# A nanobody against bacterial holo-[acyl-carrier-protein] synthase

The target is bacterial holo-[acyl-carrier-protein] synthase, the enzyme that attaches the phosphopantetheine arm to acyl carrier protein.

Target sequence: MSNRVGIDFVHTGRIRDLVSASSSAELRRIWTDRELEECDGRLDSLAGRWAAKEAVLKCLRSGIVEHPLTNIEVLKSPLDGSPHLRLHRSTLYFSLLQELSRWTISISHDIGIAIAISVVEESTHTNPHRPKSQDALRRR

The binder is a 112-residue nanobody, numbered sequentially along its chain rather than by an antibody scheme.

Starting sequence: EVQLVESGGGLVQAGGSLRLSCVASGITIDDDDLAWYRQPPGNERDWVATINDDASIYADSVKGRFTVSRDNAKNTLYLQMNSLEPEDTATYYCWDYDTMIWGQGTLVTVSS

A model of the two together, with the target as the first chain:
């Protein structure tokens, strides 16, 4: 077993500028309805979710494959409040075909900055030459 | 009230076959992304197979030997396991990605 690690930083001022300049529909291309509800307008929470999505993207190592940010959903666990990753649609299937299924996410905030780290276990028995299912993944 | 209940596990000799079932109640599964996972003794849960309306996909270790399917009328997910190997010994769980619930698991033991 080996691990992939992604890390990213997001300035909350960047999130403030984005939110003030964007329609509700444009924001929903970045955050899911559930993420928006959980964050309740707090810029540090929104920044944390974005940083986590970017950290996950680094683990996916997608090459030319595009992943909509709403396919990478970060929610709080009802059990302990820790961040919990949900992958959706083509992004879920992309990750499963690479046998990337055991994810750990951590998010921290400080004044003006959110940081996230993503770790995923990668099977060493994975065939690096994937089947030709990539056409379905590109559909989204 | 929402439940996934796995069944069909048991003891089988290497080279044998089993068919697992996962019956859902409290939800309908016909549009959901569904999966089988397995947990070998003393190890973490590993992904086995996933199915949706369009496709089914498999972990490399089971590809060609296992087939996932579903019967929407019976609200049931299946896993047909052929050419079983001792390394397939595990507790098998079904998972619904949309509701984020697990079943209780069914034990499969493959003897050499």
């Amino acid at each position: 077993m080996s691990n992939r690690v992604g890390i990213d930083f997001v300035h909350t001022g960047r999130i403030r500028d984005l939110v003030s300049a964007s329609s509700s529909a444009e924001l929903r291309r970045i955050w899911t309805d559930r993420e928006l509800e959980e964050c309740d307008g707090r810029l540090d929470s929104l920044a944390g979710r974005w940083a986590a999505k970017e950290a996950v993207l680094k683990c996916l190592r997608s090459g030319i494959v595009e992943h909509p940010l709403t396919n990478i959903e970060v929610l709080k666990s009802p059990l302990d409040g820790s961040p919990h990753l949900r992958l959706h649609r083509s992004t879920l299937y992309f990750s499963l075909l690479q046998e990337l299924s055991r994810w750990t996410i951590s998010i921290s905030h400080d004044i003006g900055i959110a940081i996230a780290i993503s770790v995923v276990e990668e099977s060493t028995h994975t065939n690096p030459h994937r089947p030709k299912s990539q056409d379905a993944l590109r559909r989204r | 009230e929402v439940q996934l209940v796995e069944s069909g596990g048991g003891l089988v000799q290497a080279g044998g076959s089993l068919r697992l079932s996962c019956v859902a109640s409290g939800i309908t599964i016909d549009d959901d992304d569904l999966a089988w996972y397995r947990q070998p003794p003393g190890n973490e849960r590993d992904w086995v197979a996933t199915i949706n309306d369009d496709a089914s996909i498999y972990a490399d270790s089971v590809k060609g030997r296992f087939t996932v399917s579903r019967d929407n009328a019976k609200n049931t997910l299946y896993l047909q396991m052929n050419s079983l190997e001792p390394e397939d010994t595990a507790t098998y769980y079904c998972w619904d990605y949309d509701t984020m619930i697990w079943g209780q698991g069914t034990l499969v033991t493959v003897s050499s």

The site on the target runs from a strand carrying Arg86 and Leu87, through a loop with His88 and Arg89, into a helix displaying Leu92, Tyr93, Leu96 and Leu97. The target's Arg34 and Arg102 lie nearby. At the start, the nanobody's CDR1 and CDR2 meet the helix, CDR3 touches Leu92 and Arg86, and the framework reaches Leu96, Glu99 and Arg102.

All structures here are computed, and each mutation's effect is inferred from those predictions rather than measured. Every mutant is compared with its parent, the best design up to that point. Mutations always refer to the binder.

## CDR2 and CDR3 along the helix and strand

Ala55Glu, in CDR2, is disfavored by the calculation. The alanine has no consistent contact with the target, and with glutamate the complex has no reliable placement, so the contacts offer no explanation. Ala55 stays.

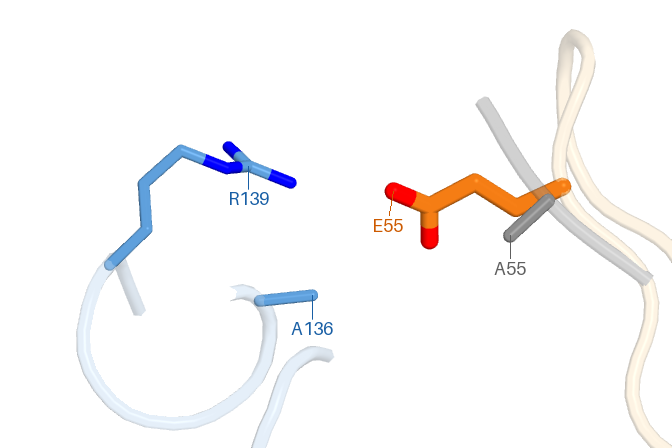
Ala55Glu overlaid on the parent's pose near target Ala136 and Arg139, with the old side chain gray, the new one orange and target residues blue. Each close-up shows one of several predicted models, with close polar atoms joined by dashes; the description keeps to bonds found in a majority of the models.

Tyr97Asn, in CDR3, is predicted to improve binding. The tyrosine rests against the target's Leu92; asparagine keeps that contact and adds a hydrogen bond to the backbone of Leu87. The nanobody shifts, bringing its Asp31 and Asp33 onto the target's Arg89 and giving up the backbone hydrogen bond from its Asp60 to the target's Glu99. A short amide suits an exposed stretch of backbone, and probably lets CDR1 settle against the loop. This mutant becomes the parent.

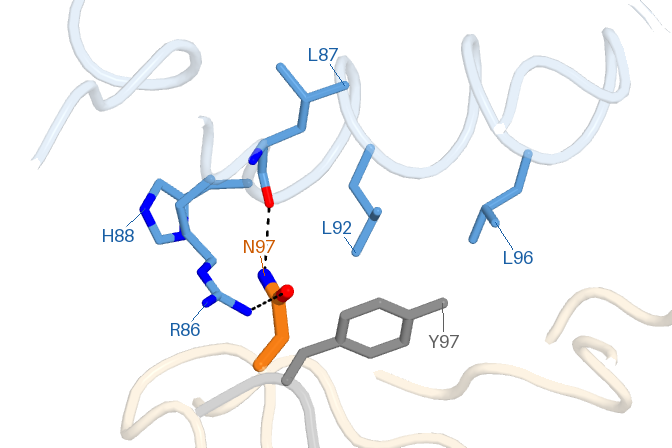
Tyr97Asn with target Arg86, Leu87, His88, Leu92 and Leu96.

The double mutant Asn52Asp and Asp98Ser scores far below that parent. In CDR2, Asn52 lies against the target's Tyr93 and hydrogen-bonds to it through both side chain and backbone, while Asp98 in CDR3 makes a backbone hydrogen bond with the target's Arg34. The mutant cannot be placed with confidence. Losing the amide's hydrogen-bond donor could be responsible, as could losing a negative charge beside an arginine; the two are not separated.

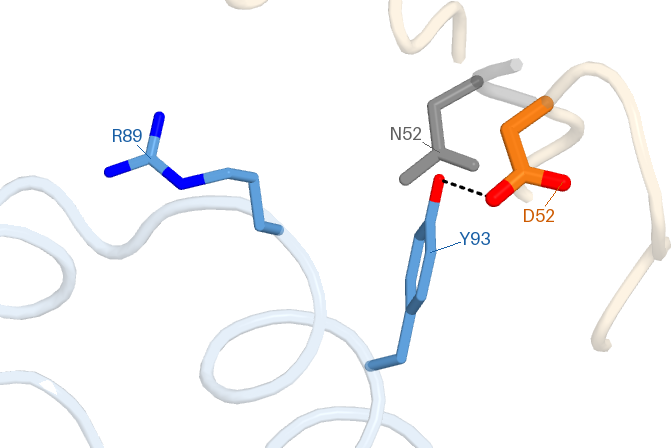
Asn52Asp beside target Arg89 and Tyr93.

Met100Gln, also in CDR3, is favored by the calculation. Both side chains lie against the target's Arg86, but the binder's Asp98 now gains a salt bridge with the target's Arg34. Glutamine has about the reach of methionine, and its polar tip may be more at home on this charged surface. Gln100 joins Asn97 in the parent.

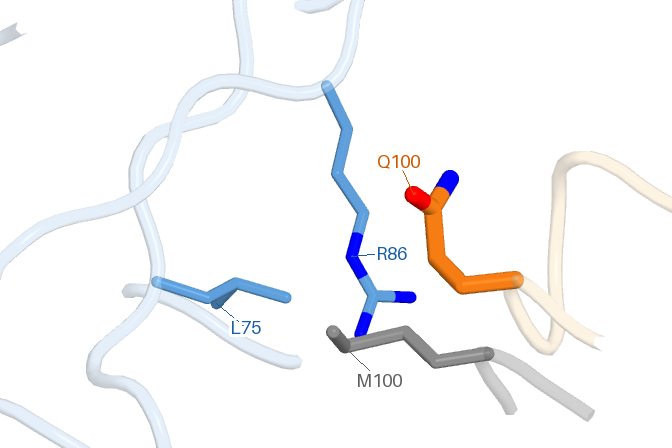
Met100Gln with target Leu75 and Arg86.

## Around the target's Tyr93 and its neighbors

Ala55Glu, applied to this new parent, is predicted to impair binding. Here the backbone of Ala55 hydrogen-bonds to the target's Tyr93. Glutamate replaces that bond with packing against the tyrosine, and the pose moves so that the binder's Asp33 hydrogen-bonds to it instead. The exchange apparently does not pay in this setting, and alanine is retained.

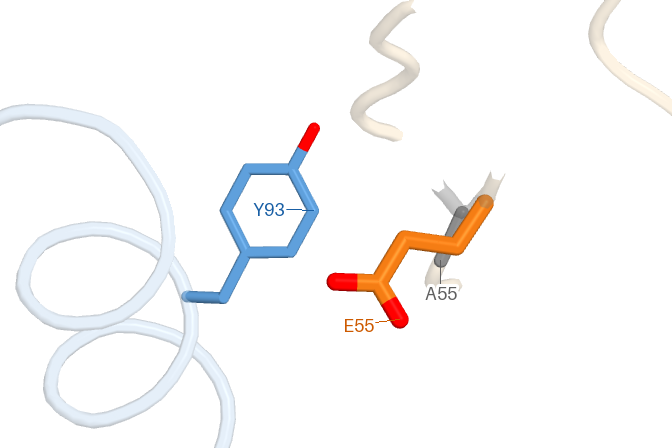
Ala55Glu beside target Tyr93, with the parent overlaid on the mutant's pose.

Together, Asp31Glu and Asn97Leu are expected to reduce affinity sharply. In the parent, the backbone of Asp31 in CDR1 bonds to the target's Arg89, and Asn97 bonds to the backbone of Leu87. No dependable pose emerges for the mutant. Leucine is close to asparagine in size but its side chain cannot hydrogen-bond, which makes it a plausible culprit, although the longer acid at 31 may contribute.

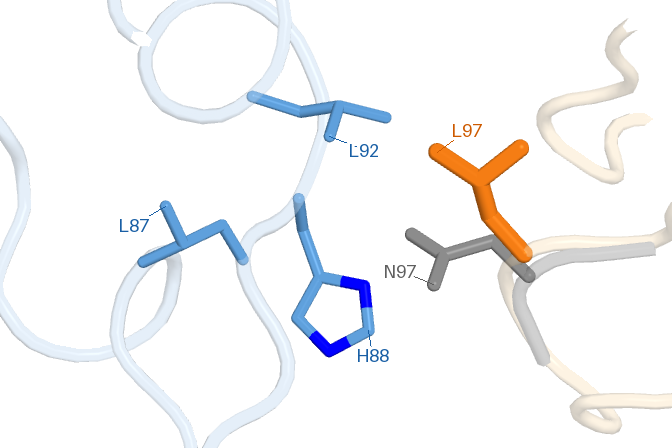
Asn97Leu overlaid on the parent's pose, with target Leu87, His88 and Leu92.

Ala55Glu combined with Ile57Phe is strongly disfavored. Ile57 of CDR2 nestles against the target's Tyr93, Leu96 and Leu97, with Ala55 bonded to the same tyrosine, and the mutant has no convincing placement. Since Glu55 alone still gives a pose on this parent, the phenylalanine probably adds damage of its own, perhaps because a rigid ring fits poorly where a branched aliphatic chain sits.

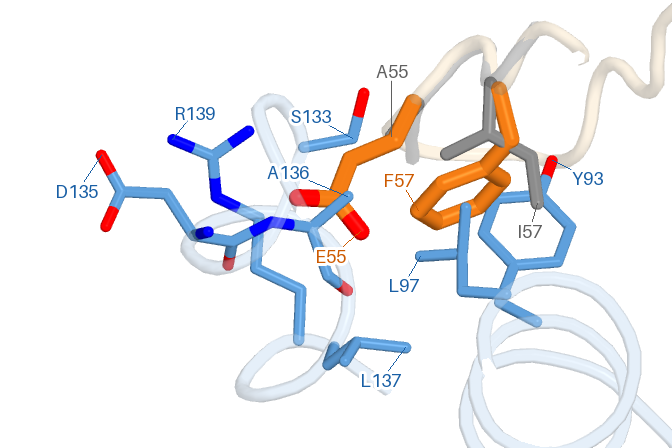
Ile57Phe and Ala55Glu overlaid on the parent's pose, with target residues including Tyr93, Leu97 and Arg139.

The CDR2 pair Thr50Val and Asn52Val is predicted to be very damaging. Both original residues touch the target's Tyr93, and again the prediction finds no trustworthy pose. Valine preserves the shape of threonine, whereas at 52 it removes a hydrogen-bonding amide. I suspect the latter, given the earlier mutant containing Asn52Asp, but neither mutant changes position 52 alone.

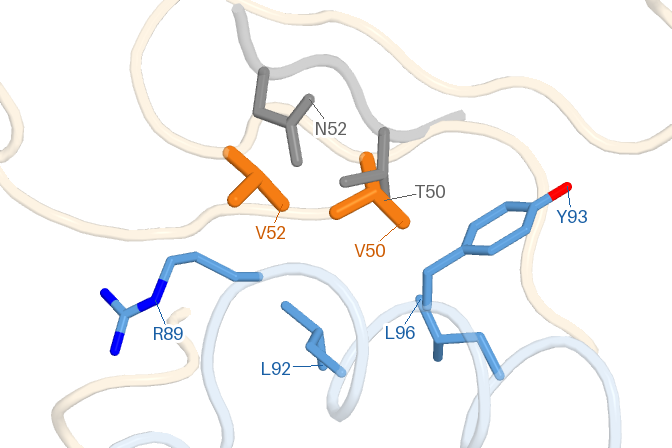
Asn52Val and Thr50Val with target Arg89, Leu92, Tyr93 and Leu96.

Ile57Tyr by itself scores far below the parent. The tyrosine keeps contact with the target's Tyr93 but lets go of Leu96 and Leu97. As the nanobody shifts, its Trp95 reaches Leu92 and its Asn97 bonds to His88, while the Glu44 salt bridge to Arg102 and the Ala55 bond to Tyr93 disappear. As with phenylalanine, the likely lesson is that an aromatic ring cannot reproduce the fit of isoleucine against the two leucines.

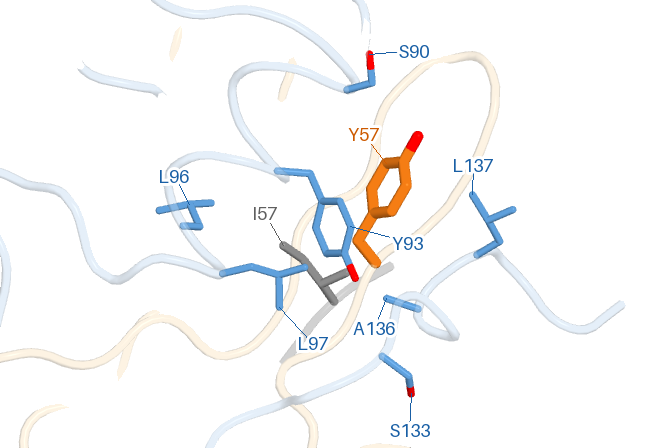
Ile57Tyr with target residues including Ser90, Tyr93, Leu96 and Leu97.

Thr50Val together with Ala55Glu is predicted to be advantageous. Val50 lies against the target's Tyr93 as threonine does, and Glu55 again trades a backbone hydrogen bond for packing on that residue. Elsewhere in the binder, Asp33 gains a hydrogen bond to Tyr93 and Trp95 gains contact with Leu92.

Glu55 alone is disfavored on this same parent, so valine makes the difference here, plausibly because a methyl group suits the aromatic neighbor better than a hydroxyl. Valine is never tested alone, so we cannot tell whether the glutamate helps or is merely accommodated. Both mutations pass into the parent.

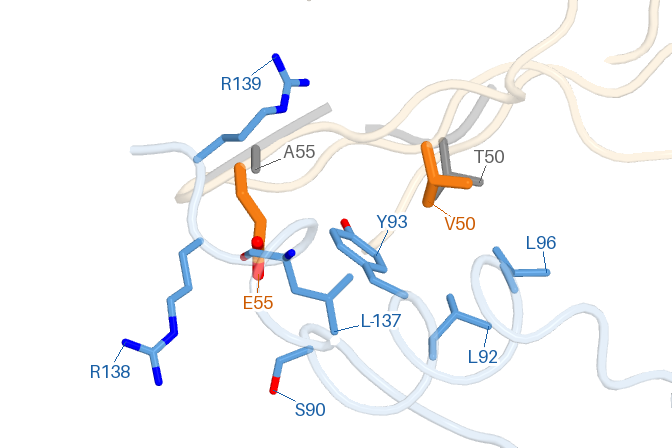
Thr50Val and Ala55Glu with target residues including Leu92, Tyr93, Leu96 and Arg139.

Val50Gln is expected to reduce affinity greatly. The glutamine touches the target's Leu92 instead of Tyr93, and the nanobody adopts a different pose. Threonine and valine are both compact and beta-branched, so a long polar chain probably cannot fit the space they occupy.

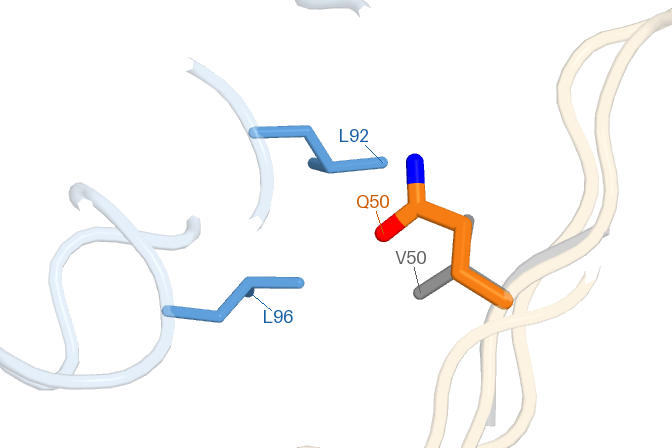
Val50Gln with target Leu92 and Leu96, the parent overlaid on the mutant's pose.

## CDR1 and CDR2 around the Arg89 loop

Asp33Pro, in CDR1, is heavily disfavored by the calculation. The aspartate hydrogen-bonds to the backbone of the target's Arg89 and to Tyr93, and nestles among Arg89, Leu92 and Tyr93. Proline keeps none of this and ends up against Arg86 in another pose. Its ring offers no polar group and constrains the backbone, and either could matter.

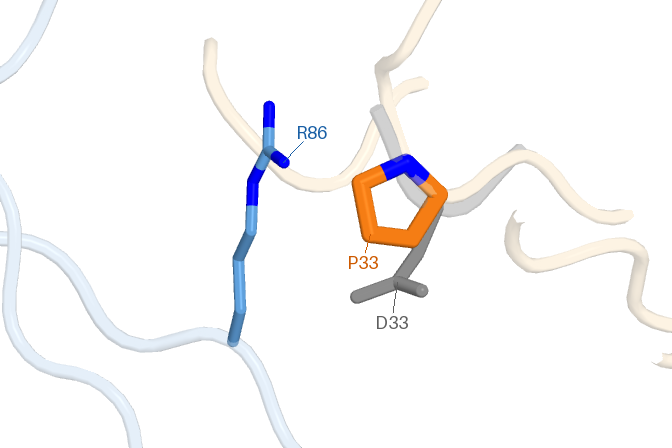
Asp33Pro beside target Arg86, with the parent overlaid on the mutant's pose.

Asp33Asn is likewise predicted to impair binding severely. No reliable pose remains, so the aspartate's bonds to the target's Arg89 and Tyr93 have no identifiable replacement. Asparagine has almost the same shape, which suggests that the carboxylate itself matters: it accepts hydrogen bonds on both oxygens and puts a negative charge near an arginine.

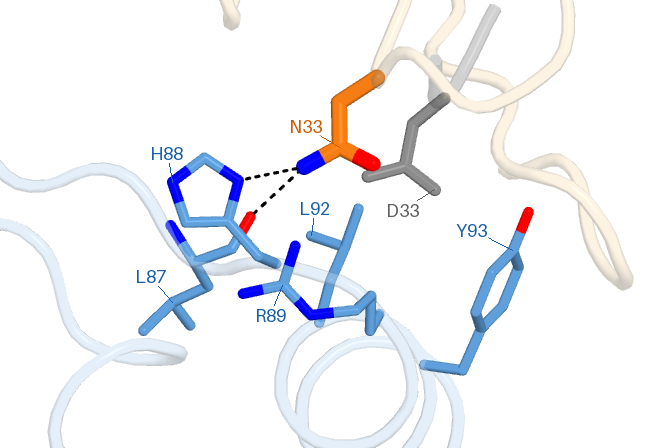
Asp33Asn with target Leu87, His88, Arg89, Leu92 and Tyr93.

Ser56Asp, in CDR2, scores about level with the parent. Neither residue has a lasting contact with the target. The binder's Asp54 loses its salt bridge to the target's Arg89 with little apparent cost, so that bridge may be dispensable. With nothing gained, serine stays.

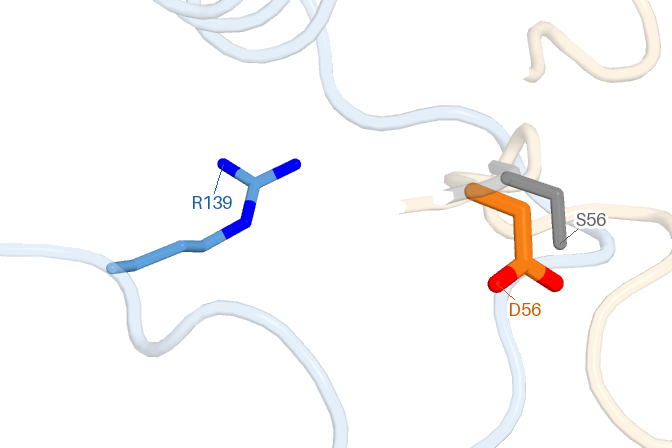
Ser56Asp near target Arg139.

Thr28Asp, in CDR1, is predicted to be tolerated, with no real change. Threonine and aspartate both stay clear of the target, so the added charge has no partner. The parent keeps Thr28.

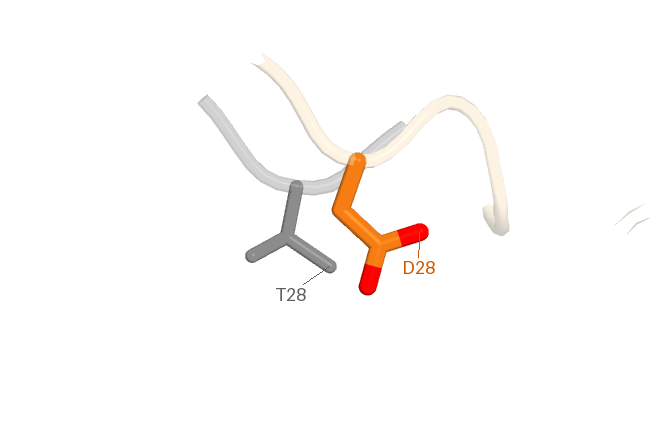
Thr28Asp, with no target residue close enough to be drawn.

Asp33Tyr with Asn52Glu scores far below the parent. Both original residues hydrogen-bond to the target's Tyr93, and Asp33 also holds the Arg89 backbone. In a different pose, Tyr33 lies against Arg86 and Leu92, while Glu52 touches and bonds to His88. Both larger side chains have left Tyr93, and the new contacts apparently do not compensate, though the loss cannot be assigned to either mutation.

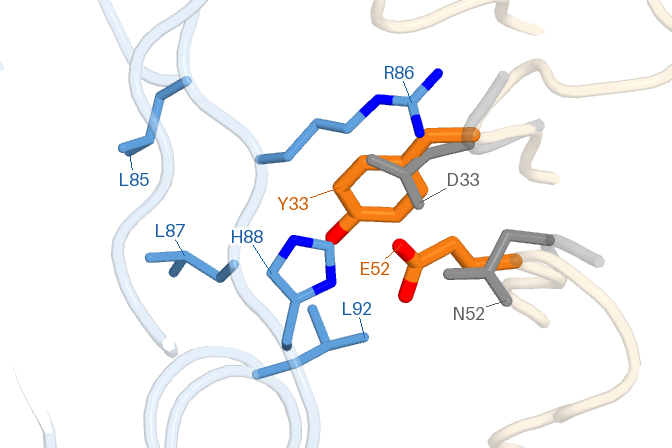
Asp33Tyr and Asn52Glu with target Leu85, Arg86, Leu87, His88 and Leu92, the parent overlaid on the mutant's pose.

## What the site asks of a binder

The best design carries Thr50Val, Ala55Glu, Tyr97Asn and Met100Gln. It scores far above the starting nanobody, and its interface is predicted with confidence.

Final sequence: EVQLVESGGGLVQAGGSLRLSCVASGITIDDDDLAWYRQPPGNERDWVAVINDDESIYADSVKGRFTVSRDNAKNTLYLQMNSLEPEDTATYYCWDNDTQIWGQGTLVTVSS

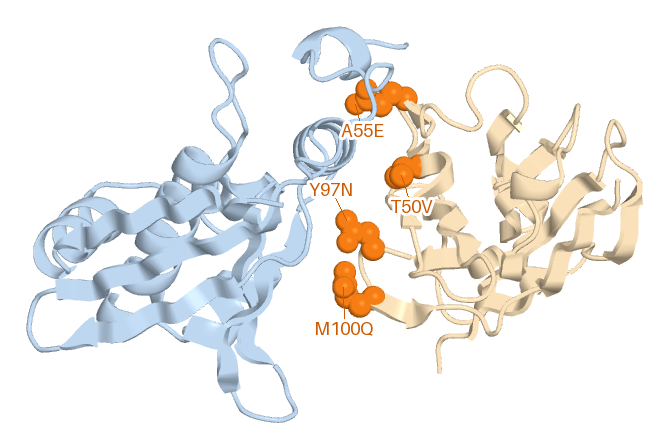
The final complex, with the target pale blue, the binder pale orange and the side chains that differ from the start as orange spheres.

The predictions favor a binder that surrounds the target's Tyr93 with compact side chains. Asp33 and Asn52 supply hydrogen bonds, while Val50 and Ile57 supply branched nonpolar surfaces. Ile57 and the framework's Trp47 also cover the target's Leu96 and Leu97, and Trp95 meets Leu92. Glu55 is favored only in combination with Val50.

Along the target's strand, the calculation prefers amides: Asn97 to bond with the Leu87 backbone and Gln100 to lie against Arg86. Acidic binder residues meet the surrounding arginines, with Asp98 at Arg34, Glu44 at Arg102, and Asp53 and Asp54 at Arg89. Extra acids that reach no partner, as at 28 and 56, bring no predicted gain.

The predictions argue against aromatic rings at 57, a long polar chain at 50 and replacing Asp33, even with asparagine. Changing Asn52 or putting leucine at 97 also looks unfavorable, although that evidence comes only from double mutants.